Nanobody design against bacterial holo-[acyl-carrier-protein] synthase

Target sequence: MVKGVGIDIVSVKRIEKILNTYGYRFIKRILSDSELKELEKKGNTAEFLAGRFAVKEAITKTLDKATPFNQIEIIYNENSKPMVRNFPDIFISISHEKDFAIAVAIRVKI

Starting nanobody, numbered sequentially like the target: QVQLQESGGGLVQAGGSLRLSCAASGRTYGINAVGWFRQAPGKEREFVAAIKWFEGGTKYVDSVKGRFTISRDNSKNTVYLEMNSLKPEDTAVYYCGASLEPGPLSSSTGSYDYWGQGTQVTVSS

Modelled complex:
């Protein structure tokens, strides 16, 4: 049974403007330590952050209590599907199209 | 850490053109701005142009406005300086610098945390 649904869309250009203003401080507020290591291997910081911002906004909409984004850890299973560490009741998907990222989170009753 | 490598310098006749490249590697997500500076023999390093790393705000010294264009390639972690209508007084070693601090683009060398090794530009009359 579905307990909550969250969706969010994020402009890559908006993320670029935030990065120009706050720099690394913004990145540290959004990403967990493991996600920071993942970002170090990527060449497109704003696109990566747009996806993680969108999915963490979507996840937050399904939660009863606000959780800092850098404490929400996105990981991947053996089939390369994104998951939320320590939230087995939350299912997510992230998509990118040009200048946008969109994400959905579905929280279920277990 | 960030590493910067300039390329594209050389010898050119007055009125000619060159394109310099500044390739960044390492922890490039920490970069907020890249600037080009130049240093002629016996002179201090002077500001030429700067660009915001993530959004393309730019700043130029007046003497190069209309002749030089700074740009960024989103996919290559590379900043370019297109230099047109070159003059003998543009002769210098050109350095790129990276700033890790957010804020307005700076013309001060002290605002840049990492530097490349430089590339020589020589403009003959």
């Amino acid at each position: 049974m579905v307990k909550g649904v969250g969706i969010d869309i994020v402009s890559v250009k908006r993320i670029e403007k935030i990065l120009n203003t706050y720099g690394y401080r913004f990145i540290k507020r959004i990403l967990s330590d493991s996600e920071l290591k993942e970002l170090e291997k990527k060449g497109n910081t704003a696109e990566f952050l747009a996806g993680r911002f969108a999915v963490k906004e979507a996840i937050t909409k399904t939660l009863d209590k606000a959780t800092p984004f850098n404490q929400i850890e996105i990981i991947y299973n053996e089939n390369s599907k994104p998951m939320v560490r320590n939230f087995p009741d939350i299912f997510i998907s992230i998509s990118h199209e040009k200048d946008f990222a969109i994400a959905v989170a579905i929280r279920v009753k277990i | 850490q960030v590493q910067l490598q300039e390329s594209g310098g050389g010898l050119v006749q007055a009125g000619g053109s060159l394109r310099l490249s500044c390739a960044a590697s390492g922890r490039t997500y920490g970069i907020n701005a890249v600037g080009w500076f130049r240093q002629a023999p016996g002179k201090e390093r002077e500001f030429v142009a700067a660009i915001k790393w993530f959004e393309g705000g730019t700043k130029y010294v007046d003497s190069v406005k209309g002749r030089f264009t700074i740009s960024r390639d989103n996919s290559k972690n590379t900043v370019y300086l297109e230099m047109n209508s070159l003059k003998p007084e543009d002769t210098a070693v050109y350095y790129c610098g990276a700033s890790l601090e957010p804020g307005p683009l700076s013309s001060s060398t002290g605002s840049y945390d990492y530097w490349g090794q430089g590339t020589q530009v020589t403009v003959s009359s």

All structures and binding effects here are predicted by computation, not measured.

1. Problem: Mutations in CDR1 and CDR2 give Tyr29→Trp/Gly30→Tyr/Phe54→Tyr. How does this variant bind compared with the starting design? Solution: Far more tightly, by prediction, and it becomes the incumbent (the running best). The start has no reliable pose. Now Trp29 lies against target Tyr24, Ile27, Lys28, Leu36 and Leu39, while Tyr30 meets target Tyr24 and hydrogen-bonds to Lys28. Tyr54 rests on target Glu16, Leu19 and Thr45. Broad rings plausibly suit these largely hydrophobic patches, though no single mutation can be credited.

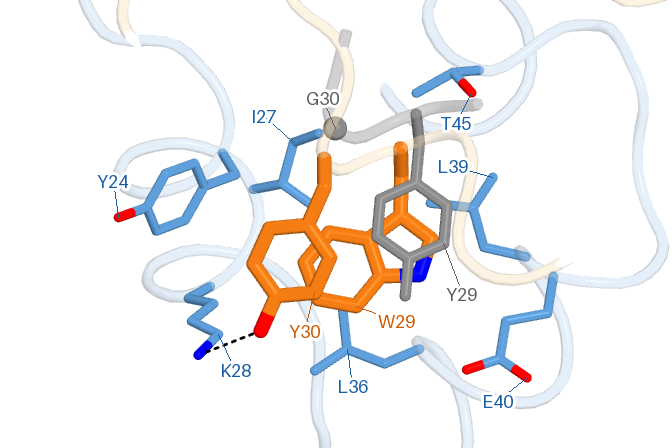
Tyr29→Trp/Gly30→Tyr near target Tyr24, Ile27 and Lys28, with old side chains gray, new ones orange and target residues blue. Dashes in these pictures mark polar contacts in a single prediction; a bond that most other predictions lack is treated as absent in the text.

2. Problem: Is Arg27→Asp/Tyr54→Asp, in CDR1 and CDR2, deleterious to binding? Solution: Yes, severely so in the prediction. No dependable pose remains. Arg27 forms a salt bridge with target Glu40 in the incumbent, and Tyr54 touches target Glu16, so either aspartate may face charge repulsion.

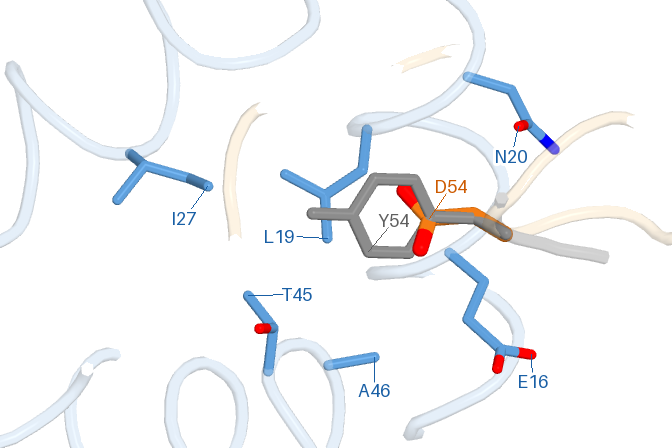
Tyr54→Asp overlaid on the earlier pose, near target Glu16, Leu19 and Thr45.

3. Problem: Label Asn32→Ser/Tyr54→Trp, in CDR1 and CDR2, as gain, loss or neutral for binding. Solution: A predicted gain, making this the incumbent. Ser32 gives up a hydrogen bond to the target's Leu19 backbone and only grazes Gly23. Trp54 leaves target Glu16 but keeps Leu19 and Thr45, adding Ile27, Asn44, Ala46 and Leu49. Binder Thr28 and Trp29 gain hydrogen bonds to target Asn44 and Glu40, respectively, while the Arg27 salt bridge and Tyr30 hydrogen bond disappear. The larger ring probably fills its hydrophobic site better, although Ser32 may contribute.

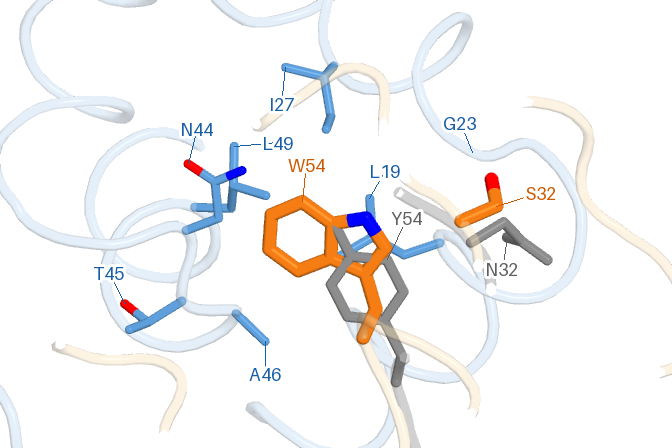
Asn32→Ser/Tyr54→Trp near target Leu19, Gly23, Ile27 and Leu49.

4. Problem: How does Gly26→Leu/Trp29→Arg/Pro102→Ser, spanning CDR1 and CDR3, bind compared with the incumbent? Solution: It is expected to bind far more weakly. No credible pose emerges. Gly26 only brushes target Glu40 in the incumbent, but Trp29 covers target Ile27 and Leu36, and Pro102 sits on target Thr21, Tyr22 and Gly23. Polar replacements at either nonpolar contact could be responsible.

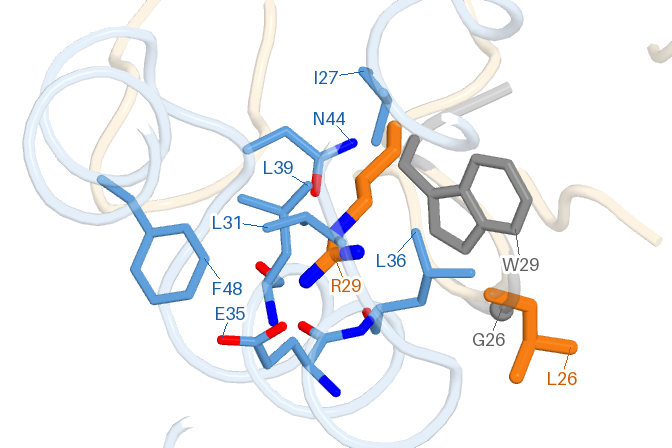
Gly26→Leu/Trp29→Arg overlaid on the earlier pose, near target Ile27, Leu36 and Leu39.

5. Problem: Is Glu55→Ser, in CDR2, deleterious to binding? Solution: No, it is predicted to be advantageous, and becomes the incumbent. Both residues touch and hydrogen-bond to target Asn20. Binder Trp54 now reaches Asn20 too, and binder Trp53 and Asn74 gain hydrogen bonds to the target's Asn44 backbone, though Thr28 loses one of its bonds to Asn44. A small, uncharged side chain may let the loop settle more comfortably near target Glu16.

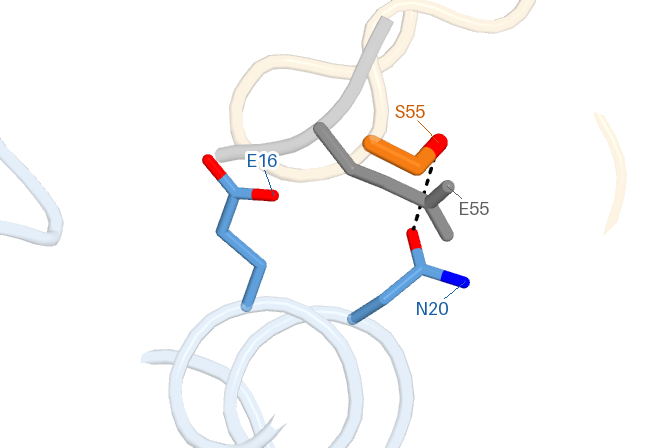
Glu55→Ser beside target Glu16 and Asn20.

6. Problem: Label Thr28→Pro/Ser55→Tyr/Glu101→Thr, with a mutation in each CDR, as gain, loss or neutral. Solution: A large predicted loss. Pro28, which has no backbone NH, loses the hydrogen bond to target Asn44. Tyr55 leans on target Glu16 and bonds to Asn20 through its backbone. Thr101 loses the glutamate's hydrogen bond to target Tyr24 and salt bridge with Arg25. The lost polar links probably matter, but their shares cannot be separated.

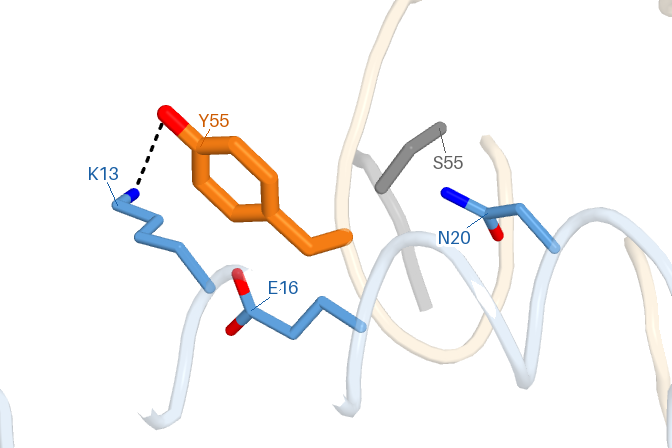
Ser55→Tyr near target Lys13, Glu16 and Asn20.

7. Problem: How does Arg27→Leu/Trp53→Tyr/Pro102→Ile, again spanning all three CDRs, bind compared with the incumbent? Solution: Far more weakly, according to the prediction. The pose becomes uncertain. Arg27 hardly contacts target Glu40 in the incumbent, so likelier causes are disturbing Trp53 at target Asn44 or Pro102 at target Thr21 and Tyr22.

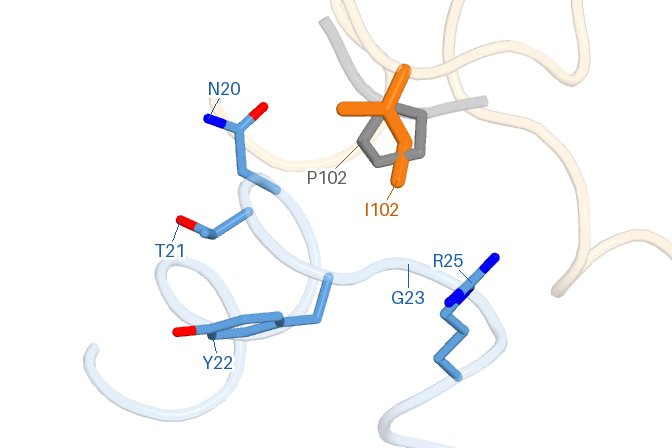
Pro102→Ile near target Thr21, Tyr22 and Gly23.

8. Problem: Is Tyr30→Lys/Lys52→Met/Trp54→Tyr, in CDR1 and CDR2, deleterious to binding? Solution: Yes, it is predicted to be highly deleterious. Lys30 still meets target Tyr24, and Met52, like lysine, only skims target Asn20. Tyr54 retreats to target Glu16, Leu19 and Thr45, and binder Thr28 and Trp53 lose their bonds to target Asn44. The smaller ring is a plausible cause, though not an isolated one.

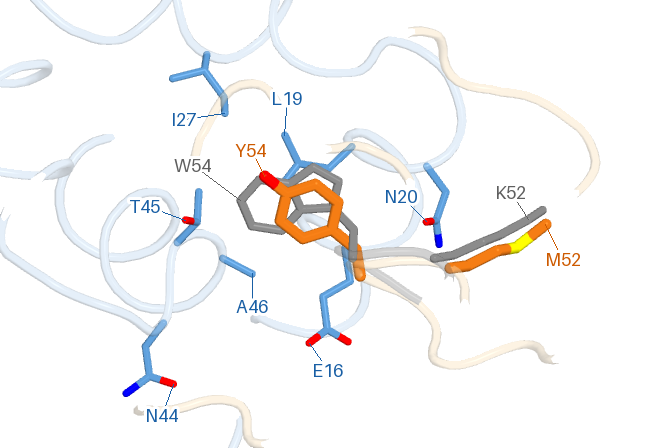
Lys52→Met/Trp54→Tyr near target Glu16, Leu19, Asn20 and Thr45.

9. Problem: Label Pro102→Gln, in CDR3, as gain, loss or neutral. Solution: A large computed loss. This mutation alone leaves no reliable pose. Proline's compact ring may both fit against target Thr21 and Tyr22 and hold CDR3 in shape, which flexible glutamine would do poorly.

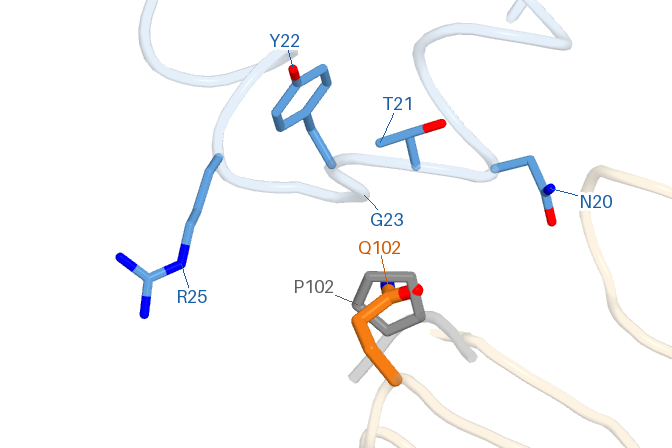
Pro102→Gln near target Thr21, Tyr22 and Gly23.

10. Problem: How does the CDR2 variant Trp54→Asn bind compared with the incumbent? Solution: More weakly, by prediction. Of the tryptophan's partners, Asn54 keeps only target Leu19. Binder Thr28 and Trp53 lose their bonds to target Asn44, although framework Arg72 gains one to the target's Gly43 backbone. A small polar side chain apparently leaves the hydrophobic site underfilled.

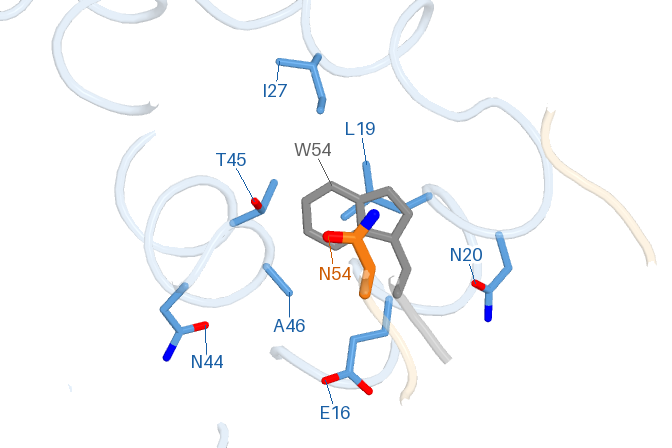
Trp54→Asn near target Leu19, Ile27 and Ala46.

11. Problem: Is Trp29→Leu/Ile31→Thr/Lys52→Phe, in CDR1 and CDR2, deleterious to binding? Solution: Yes, a steep decline is predicted. The pose shifts. Leu29 still touches target Tyr24 and Glu40 but loses Ile27, Lys28, Leu36 and the hydrogen bond to Glu40. Thr31 loses a faint contact with target Asn44, while Phe52 settles against target Asn20. Leucine may be too small to replace tryptophan, though the other mutations could also move the binder.

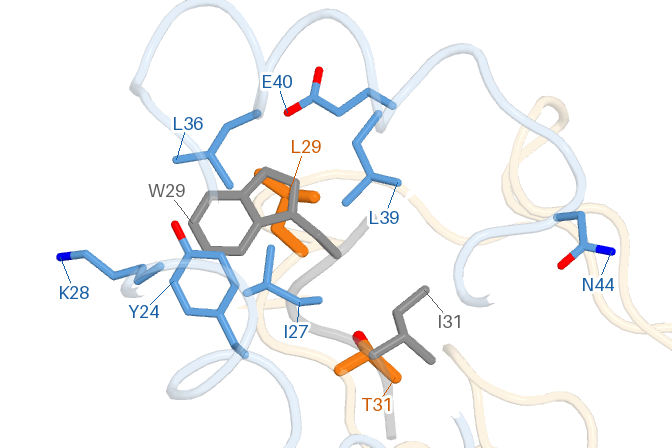
Trp29→Leu/Ile31→Thr near target Tyr24, Ile27, Glu40 and Asn44.

12. Problem: Label Tyr30→Trp, in CDR1, as gain, loss or neutral. Solution: About neutral in the prediction, so the incumbent stays. Either ring rests on target Tyr24, and framework Asn74 loses a hydrogen bond to the target's Asn44 backbone. The extra ring area finds no new partner, which may explain why it brings no benefit.

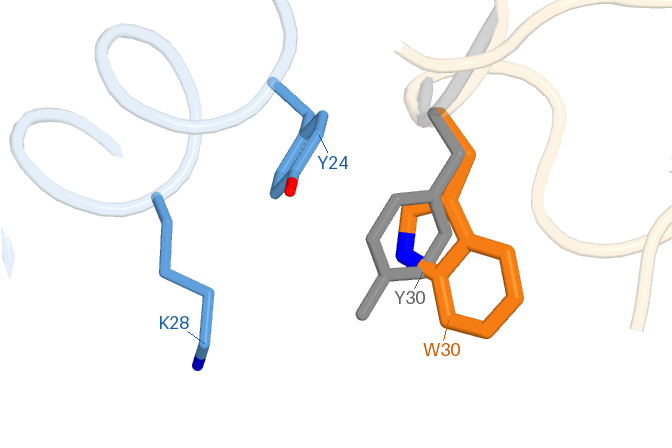
Tyr30→Trp beside target Tyr24 and Lys28.

13. Problem: How does the CDR2 variant Trp53→Phe bind compared with the incumbent? Solution: It is expected to bind far more weakly. Trp53 lies against target Asn44 and hydrogen-bonds to its backbone, whereas Phe53 makes no lasting contact. Framework Asn74 and Asn77 also lose contacts with target Thr45 and Glu40, respectively. Tryptophan's reach and ring NH both seem useful here.

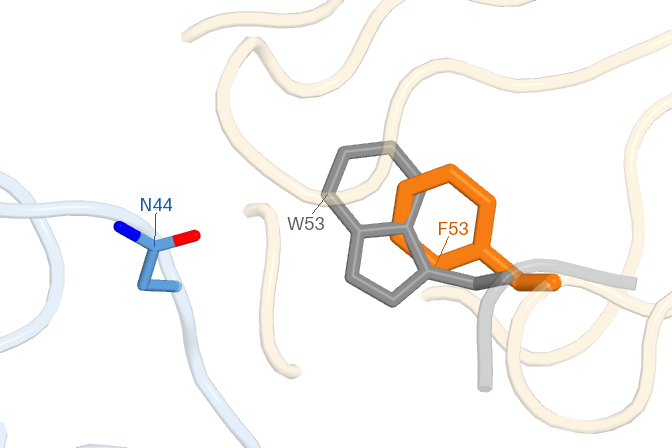
Trp53→Phe beside target Asn44.

14. Problem: Is Trp54→Leu/Pro102→Val, in CDR2 and CDR3, deleterious to binding? Solution: Yes, strongly so in the prediction. No trustworthy pose is found. Both replacements are hydrophobic, but leucine probably cannot span the site from target Leu19 to Leu49, and valine lacks proline's ring at target Thr21 and Tyr22. Either could account for the result.

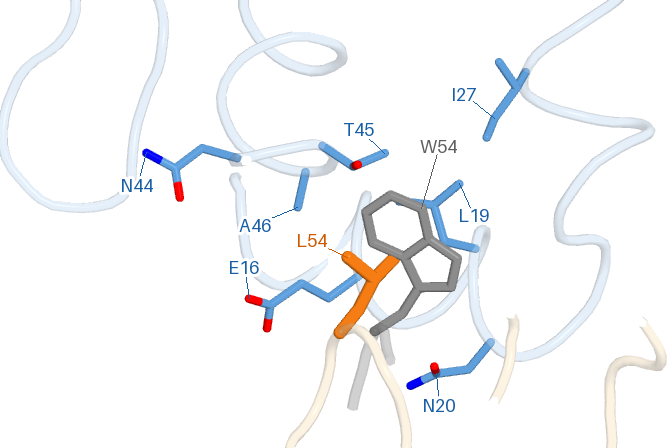
Trp54→Leu overlaid on the earlier pose, near target Leu19, Ile27 and Ala46.

15. Problem: Label Thr28→His/Trp53→His, in CDR1 and CDR2, as gain, loss or neutral. Solution: A predicted loss. His28 trades the bond to target Asn44 for bonds to the target's Leu39 and Lys42 backbones and contact with Glu40. Binder Arg27 regains its salt bridge to Glu40, while Trp29 loses hold of that residue. His53 has a ring NH yet makes no stable contact, perhaps being too short. The new links may only partly compensate.

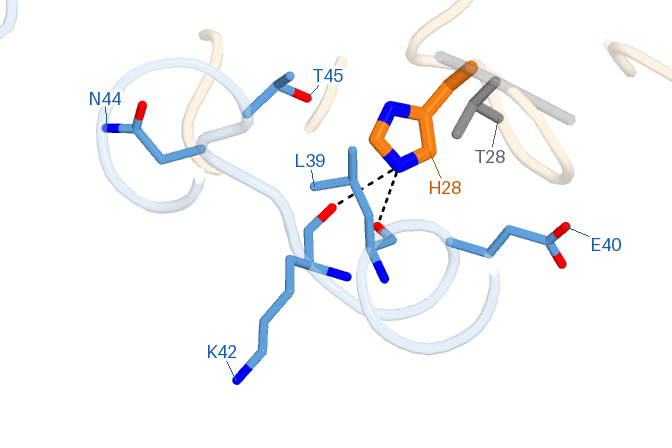
Thr28→His near target Leu39, Glu40, Lys42 and Asn44.

16. Problem: How does the CDR3 variant Pro102→Ile bind compared with the incumbent? Solution: Far more weakly, as modelled. Ile102 keeps target Tyr22 but loses Thr21. In CDR1, Thr28 and Trp29 lose their hydrogen bonds to target Asn44 and Glu40, although the Arg27 salt bridge returns. Since polar glutamine and nonpolar isoleucine both fare badly, proline's shape or rigidity probably matters more than hydrophobicity alone.

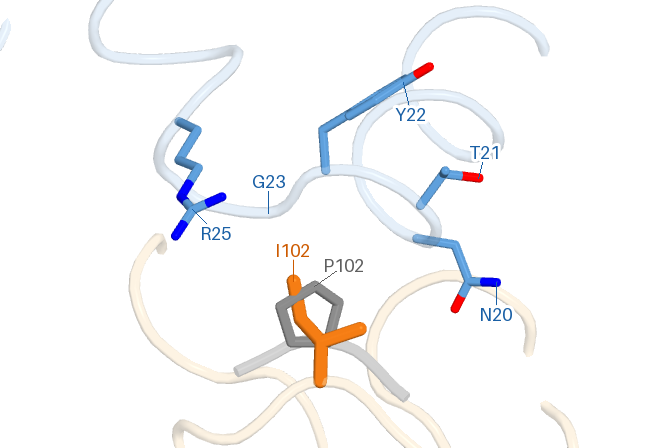
Pro102→Ile near target Thr21, Tyr22 and Arg25.

17. Problem: Is Ser32→Arg/Ser55→Leu, in CDR1 and CDR2, deleterious to binding? Solution: Yes, the predicted penalty is large. The binder adopts a different pose. Position 32 moves from grazing target Gly23 to hydrogen-bonding with Thr45 and the Glu40 and Lys42 backbones. Leu55 abandons target Asn20 for Lys37 and Glu40. The bulkier side chains may not fit the earlier arrangement, and their new contacts apparently cannot replace it.

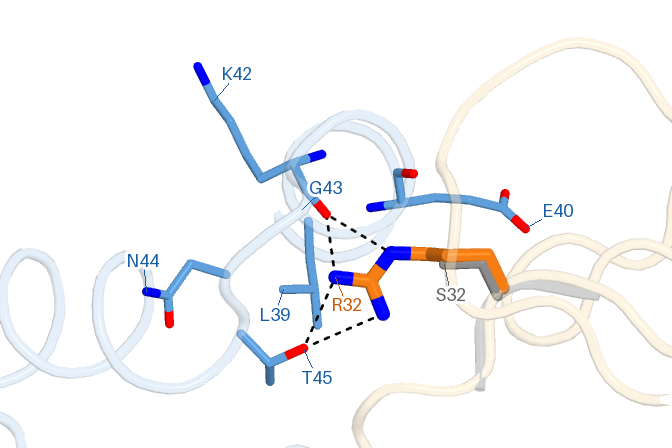
Ser32→Arg, with the old binder overlaid on the new pose, near target Glu40, Lys42 and Thr45.

The best design overall is variant 5, which carries Tyr29→Trp/Gly30→Tyr/Asn32→Ser/Phe54→Trp/Glu55→Ser. It has a confidently modelled interface and is predicted to bind far better than the start.

Final sequence: QVQLQESGGGLVQAGGSLRLSCAASGRTWYISAVGWFRQAPGKEREFVAAIKWWSGGTKYVDSVKGRFTISRDNSKNTVYLEMNSLKPEDTAVYYCGASLEPGPLSSSTGSYDYWGQGTQVTVSS

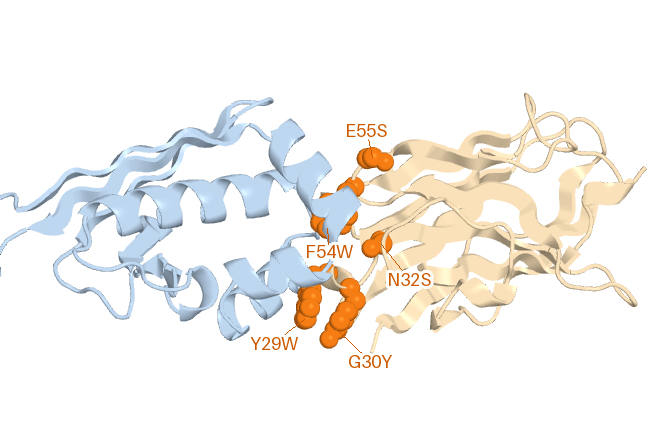
The final complex, with the target pale blue, the binder pale orange and side chains that differ from the start as orange spheres.

The predictions favor two large aromatic anchors on this target: binder Trp29 against target Tyr24, Ile27, Lys28 and Leu36, and binder Trp54 against target Leu19, Ile27, Ala46 and Leu49. They also favor binder Trp53 at target Asn44, binder Pro102 at target Thr21 and Tyr22, and a small, polar Ser55 at target Asn20. Binder position 30 accepts tyrosine or tryptophan beside target Tyr24.

Polar links complete the modelled interface: binder Thr28 and framework Asn74 and Asn77 bond to target Asn44, and binder Glu101 pairs with target Tyr24 and Arg25, though none is tested alone. The predictions argue against shrinking the tryptophans, replacing Pro102, enlarging positions 32 and 55 together, or placing acidic side chains near target Glu16 and Glu40.